Scientist: The target is a bacterial protein of the SRPBCC family, with this sequence: MATIHFNQITMSTPEHFVAALTDFGPGHSEVFGNSADSYLKVHDQGVDWADVTEGSRGIWERLDYCWLDPNRIVVRTIDSNVWGGHSGHAYTFTRRPEGMTEIDYVVVREGRNVKGRVLALILGTVGKGFLRRAFENAVRAIEARHDDTSSLRHADGHDGVGQGTTSGLKS

The starting design is a 76-residue minibinder: MALKKLSKKEKKKFKKLARKVFKKIENGKPLEIELEELKELAKKFPNPKHFFLFITILADADEDALDDFLDDVDDD

The two are predicted to dock like this:
Amino acid sequence: MATIHFNQITMSTPEHFVAALTDFGPGHSEVFGNSADSYLKVHDQGVDWADVTEGSRGIWERLDYCWLDPNRIVVRTIDSNVWGGHSGHAYTFTRRPEGMTEIDYVVVREGRNVKGRVLALILGTVGKGFLRRAFENAVRAIEARHDDTSSLRHADGHDGVGQGTTSGLKS
Amino acid sequence: MALKKLSKKEKKKFKKLARKVFKKIENGKPLEIELEELKELAKKFPNPKHFFLFITILADADEDALDDFLDDVDDD
């Protein structure tokens, strides 16, 4: 079993982060997927929950997303070919002075078989740095989306809200 | 997305490491030497998403998947 903890400060609001994480449309896996070949399939969803499958080559998991608390997203692994027990991950957002947000990110991986135990061991040792970089990349992608929007709003009345491409800064 | 360039010799080392890891896990043996080798090989993966795909293949000890991975990732 591996339990991995990250903490990061971001300019994004909890609302922006939750909106990105819970937008299961095209592009979700490119931002939040663990592997280069990650995919996502939505089975059902409501206003503050979702039932999805996320996977890649040789690994899949069915996930129960819950964001009933607006400052917390809990993602529980309810079935998987490699993950069992208390596997899942969670984000907790704490609003800080000056409009910043502190993100606490916890990943739990409990292997249900030999493959899962090997993956958990590697993730808990060699893989921590890679998992941290993947998390940081996702945070930066969300920041870039909304930082451009916020800047342009004050400067020239830009209409945009968190879009993913060019902004009014003439990029 | 880009792996650092790998020679045929380096690809062979990756495959050998995969067999060692799987065998040691199967036999309940310690992996300390193999984890050090993985740390060195991890330097070939600047992109976290390629590293995660590689460790999946490593855990399966699947030689054909590893060959495909090493060929495909160089082009992407």

Where does it sit?

Colleague: Mainly along a helical, largely hydrophobic stretch of the target from K115 to A134, and against loop residues including N34 and R57. All structures and binding effects here are computed, so however believable, they remain unmeasured.

Scientist: The first trial is K to L at position 39, in the binder's second helix, where lysine rests on the target's V126. Is the variant a weaker or stronger partner?

Colleague: Much weaker, the prediction says. No reliable binding pose emerges, so the contacts offer no explanation, and K39 stays.

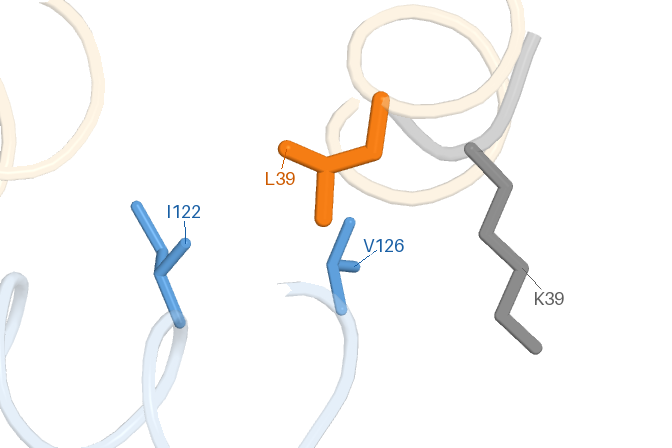
K39L laid onto the earlier pose near target I122 and V126, with the old side chain gray, the new one orange and target residues blue. In every panel, a dashed line is a polar contact in that particular model; the description keeps to bonds found in a majority of the models.

Scientist: Next is P to I at position 30, a loop residue with no consistent target contact. Is binding lower or higher afterward?

Colleague: Predicted to be far higher. I30 lies against the target's V118, probably extending the hydrophobic interface. The binder's L35 also gains target T125, although its K49 loses some backbone hydrogen bonds. This becomes the working design, the basis for further substitutions.

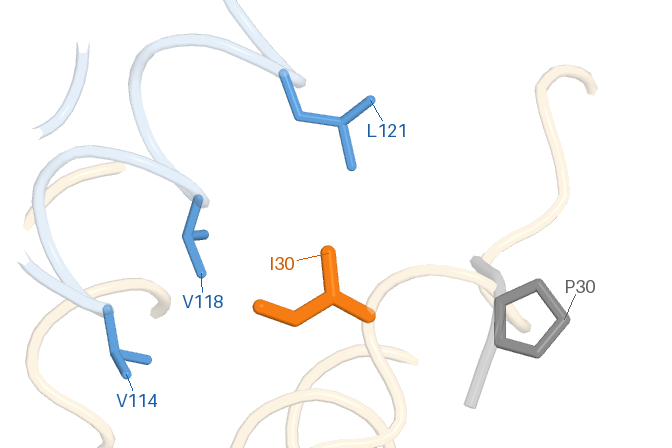
P30I near target V114, V118 and L121, with the old binder laid onto the new pose.

Scientist: In the third helix, F52 nestles against the target's L123, F130 and L131. What does F to I at position 52 do to affinity?

Colleague: Lowers it sharply, by prediction. I52 leaves that hydrophobic cluster and touches target N34 and S35 instead. The shorter, branched side chain seems unable to fill the ring's place, so F52 stays.

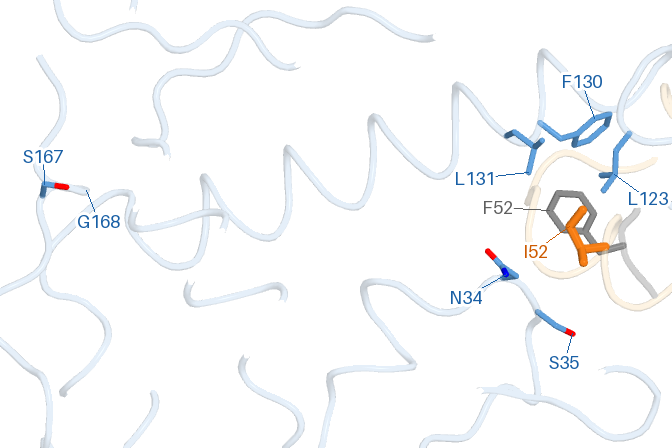
F52I with target residues including N34, S35, L123, F130 and L131.

Scientist: Does A to L at position 42, where the second helix meets target V126, make a weaker or stronger partner?

Colleague: Much weaker, as modelled. L42 still touches V126, but the binder's P48 and F52 both lose target F130. The added bulk may push the surfaces apart, and alanine is kept.

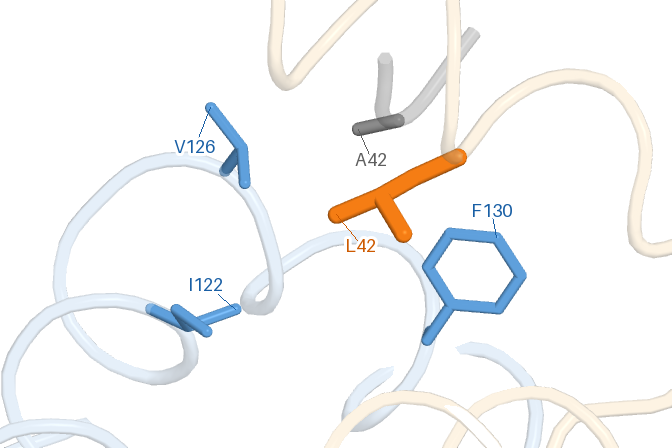
A42L beside target I122, V126 and F130.

Scientist: The backbone of loop residue P46 hydrogen-bonds to target R133. Is binding lower or higher after P to K at position 46?

Colleague: Neither; the prediction is essentially the same. K46 keeps the bond, presumably because it needs only the main chain. The working design retains proline.

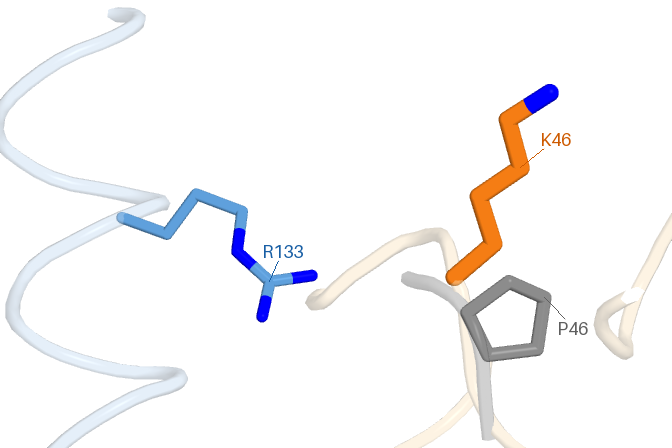
P46K beside target R133.

Scientist: Now two loop substitutions together: L to K at position 31 and N to D at position 47. L31 has no stable contact in the working design, and N47 grazes target F130 and R133. What happens to affinity?

Colleague: It is predicted to rise, and both are carried forward. K31 makes no lasting contact either, and D47 only brushes F130. These contacts don't explain the gain, and neither substitution can be credited alone.

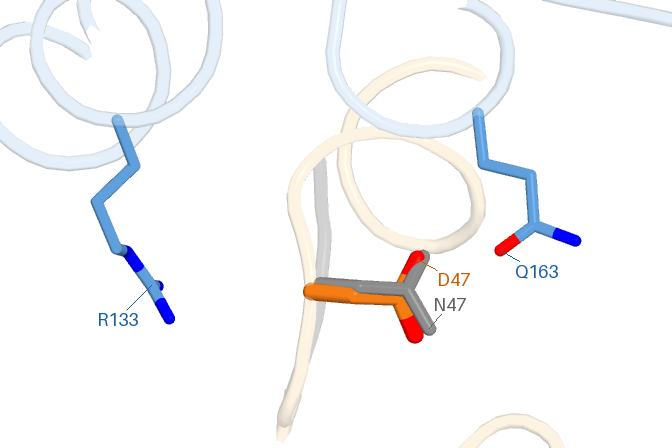
N47D near target R133 and Q163.

Scientist: P48, at the start of the third helix, sits against target F130, R133 and A134. Is the variant with P to R at position 48 weaker or stronger?

Colleague: Far weaker, the prediction suggests. R48 keeps F130 and A134 but loses R133. Proline's compact, rigid ring may both fit this spot and help start the helix, so it stays.

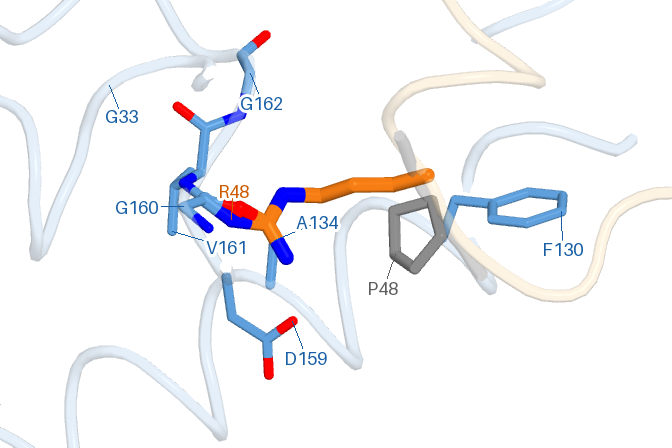
P48R with target residues including G33, F130 and A134.

Scientist: L35, in the second helix, leans on target T125. Is binding lower or higher after L to V at position 35?

Colleague: About the same, as computed. V35 only skims T125, while the binder's K39 picks up target V126. Close packing on T125 seems to matter little, and the working design keeps leucine.

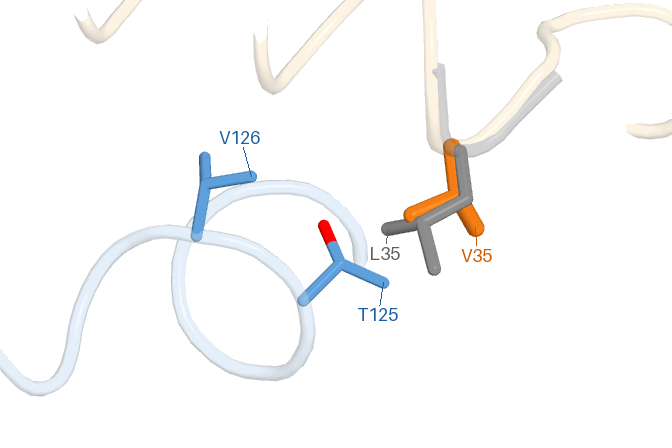
L35V beside target T125 and V126.

Scientist: Take I to H at position 30 with A to Y at position 59. Loop residue I30 touches target V118, and A59, in the third helix, touches K115, V118 and L119. What does the pair do to affinity?

Colleague: Predicted affinity drops steeply. H30 contacts V114 and V118, and Y59 keeps alanine's partners, but the binder's I25, A42 and F51 lose target V118, V126 and G127 respectively. The rings may crowd this end of the site, though the blame can't be divided. Neither is kept.

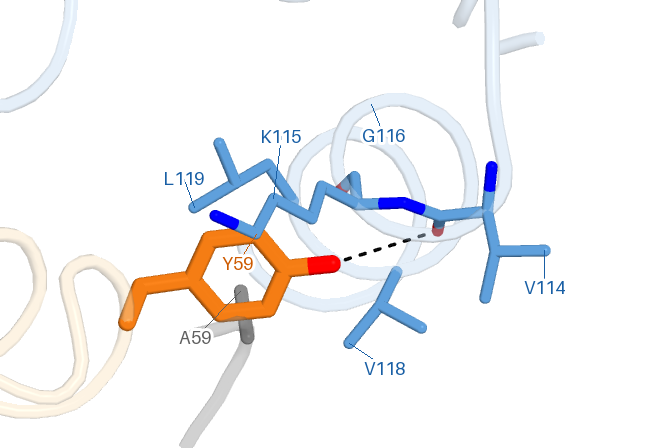
A59Y with target residues including K115, V118 and L119.

Scientist: Does P to Q at position 48, replacing the proline against target F130, R133 and A134, give a weaker or stronger partner?

Colleague: A far weaker one, in the model. Q48 touches N34 and F130, losing R133 and A134. Both long, flexible replacements fare badly, charged or neutral, which suggests proline's shape is what counts. P48 remains.

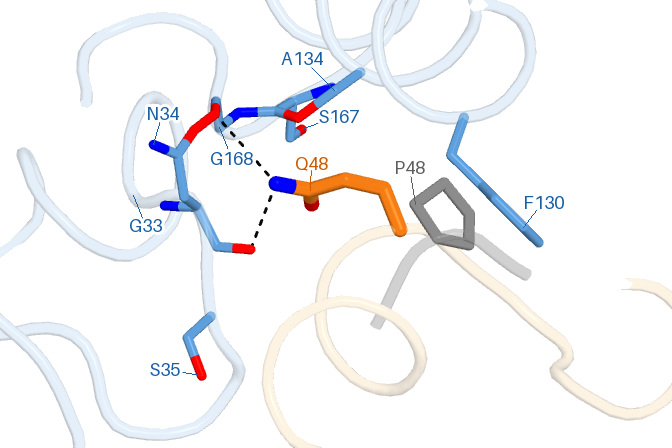
P48Q with target residues including N34, F130 and A134.

Scientist: In the third helix, L53 lies against target R57. Is binding lower or higher after L to I at position 53?

Colleague: Essentially unchanged, by prediction. I53 also lies against R57, which apparently doesn't distinguish these similar hydrophobic side chains. The substitution isn't adopted.

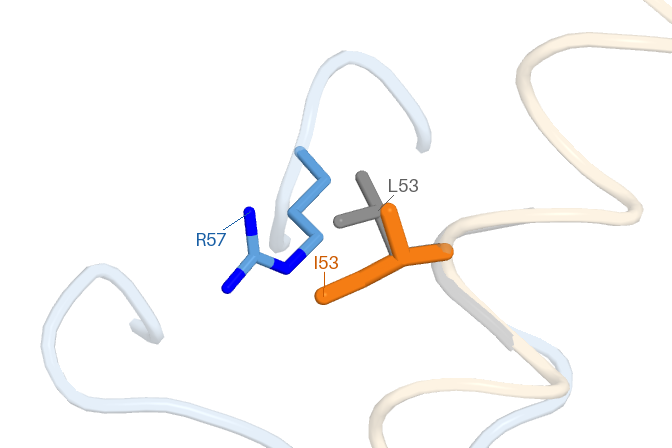
L53I beside target R57.

Scientist: P to K at position 46 comes up again, now with K31 and D47 present and proline's backbone still bonded to target R133. What does it do to affinity?

Colleague: Nothing meaningful; predicted affinity holds steady. The hydrogen bond survives, again suggesting that this side chain contributes little. P46 stays.

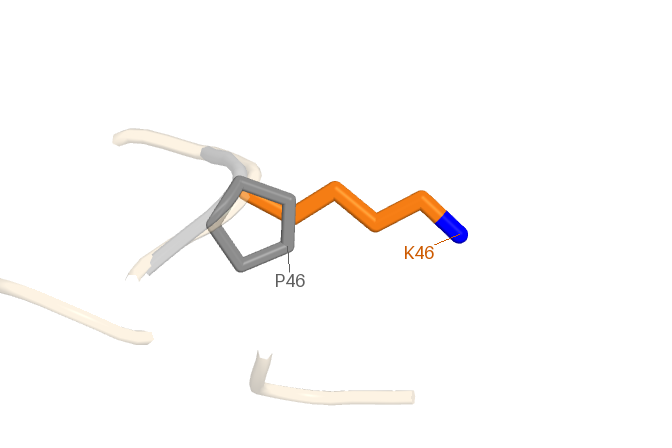
P46K, with no target residue close enough to be drawn.

Scientist: L38, in the second helix, spans target I122 and V126. Does L to V at position 38 make a weaker or stronger partner?

Colleague: Much weaker, according to the prediction. V38 no longer reaches I122, and the binder's A42 and F51 lose V126. Leucine's length probably seats the neighboring residues too, so it is retained.

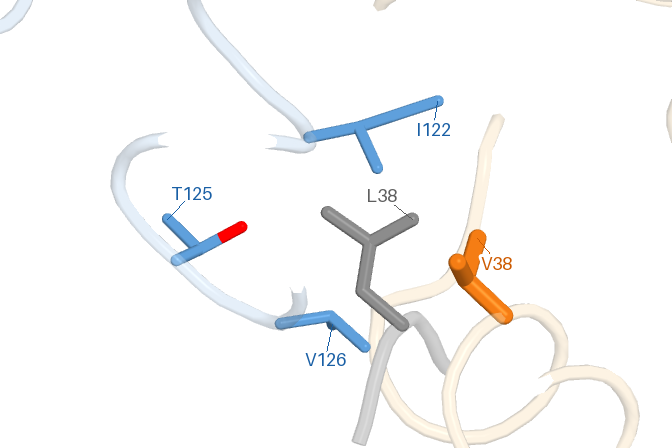
L38V beside target I122, T125 and V126.

Scientist: Is binding lower or higher after L to D at position 53, replacing the leucine against target R57?

Colleague: Higher, as modelled. D53 forms a salt bridge with R57, which also gains a backbone hydrogen bond with the binder's K49 and packing from its T56. A negative charge likely suits this arginine better than leucine or isoleucine does. D53 joins the working design.

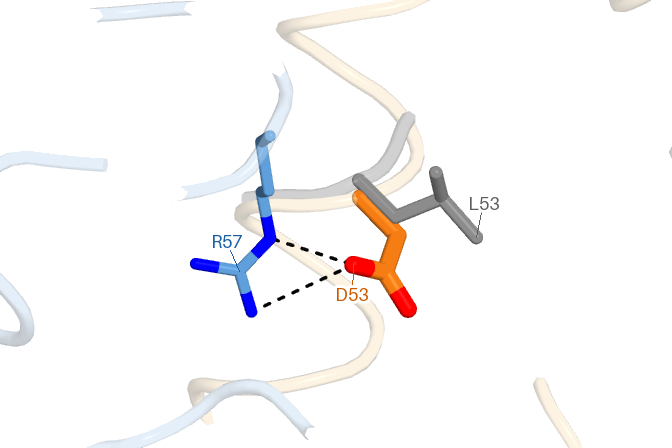
L53D beside target R57.

Scientist: F51, in the third helix, covers target I122, G127 and F130. What does F to R at position 51 do to affinity?

Colleague: It is expected to fall drastically, and no trustworthy pose is found. A flat ring can lie close over glycine and between hydrophobic side chains, where a charge is probably costly to bury. F51 stays.

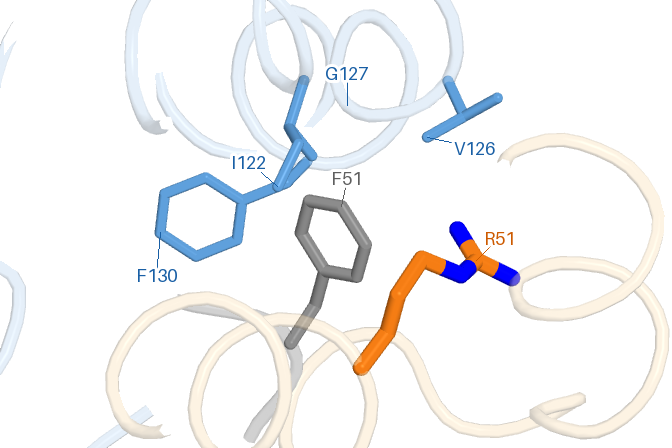
F51R with target I122, V126, G127 and F130.

Scientist: Consider P to E at position 46 with D to L at position 53. P46 has its backbone bond to target R133, and D53 its salt bridge to R57. Is this a weaker or stronger partner?

Colleague: Weaker, the prediction indicates. E46 keeps the backbone bond, but L53 makes no stable contact, and the binder's K49 and T56 both lose R57. That fits the earlier comparison of leucine and aspartate, though a contribution from E46 can't be excluded. Neither is adopted.

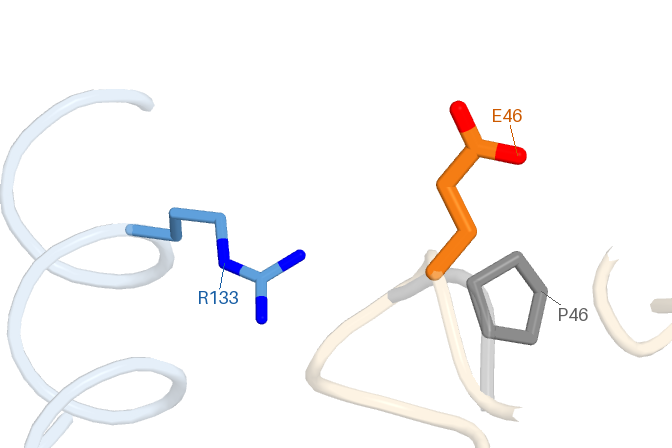
P46E beside target R133.

Scientist: Is binding lower or higher after L to D at position 38, where leucine rests on target I122 and V126?

Colleague: Far lower, as computed. D38 holds no consistent contact and the pose shifts, with the binder's L35 losing target T125 and its K39 and A42 losing V126. Aspartate is short, like valine, and also charged, so it probably suits this hydrophobic patch poorly. L38 stays.

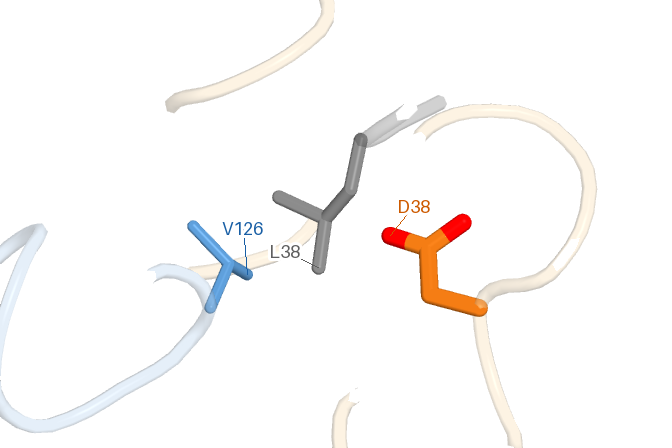
L38D near target V126, with the old binder laid onto the new pose.

Scientist: Which design is best overall?

Colleague: The one with P to I at position 30, L to K at 31, N to D at 47 and L to D at 53. It is predicted to bind far better than the start, with a confidently modelled interface. Its sequence is: MALKKLSKKEKKKFKKLARKVFKKIENGKIKEIELEELKELAKKFPDPKHFFDFITILADADEDALDDFLDDVDDD

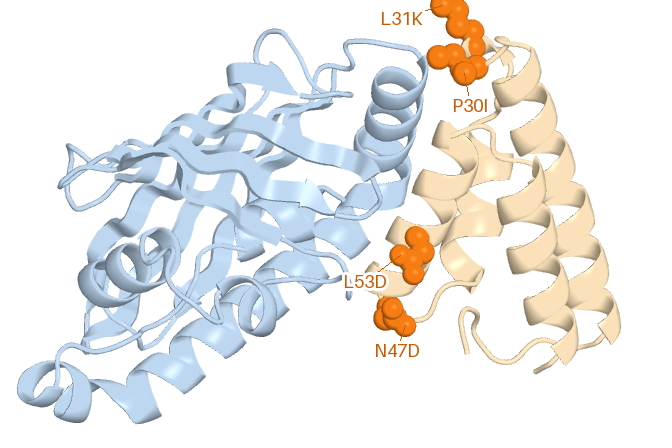
The final complex, with the target pale blue, the binder pale orange and side chains that differ from the start as orange spheres.

Scientist: So what does this target want from a binder?

Colleague: The predictions favor hydrophobic side chains of the right size along its helical stretch: the binder's I30 on target V118, L38 across I122 and V126, and aromatic F51 and F52 around L123, G127, F130 and L131. They favor a small residue at binder position 42, proline at 48 and lysine over leucine at 39. Beside that core, acidic side chains meet the target's positive charges, D53 with R57 and the untested D60 with K115. K31 and D47 help as a pair for unclear reasons, while positions 35 and 46 tolerate the single substitutions tried.

The things to avoid, on these predictions, are charges at 38 or 51, shorter side chains at 38 or 52, extra bulk at 42, long polar residues at 48, and histidine at 30 combined with tyrosine at 59.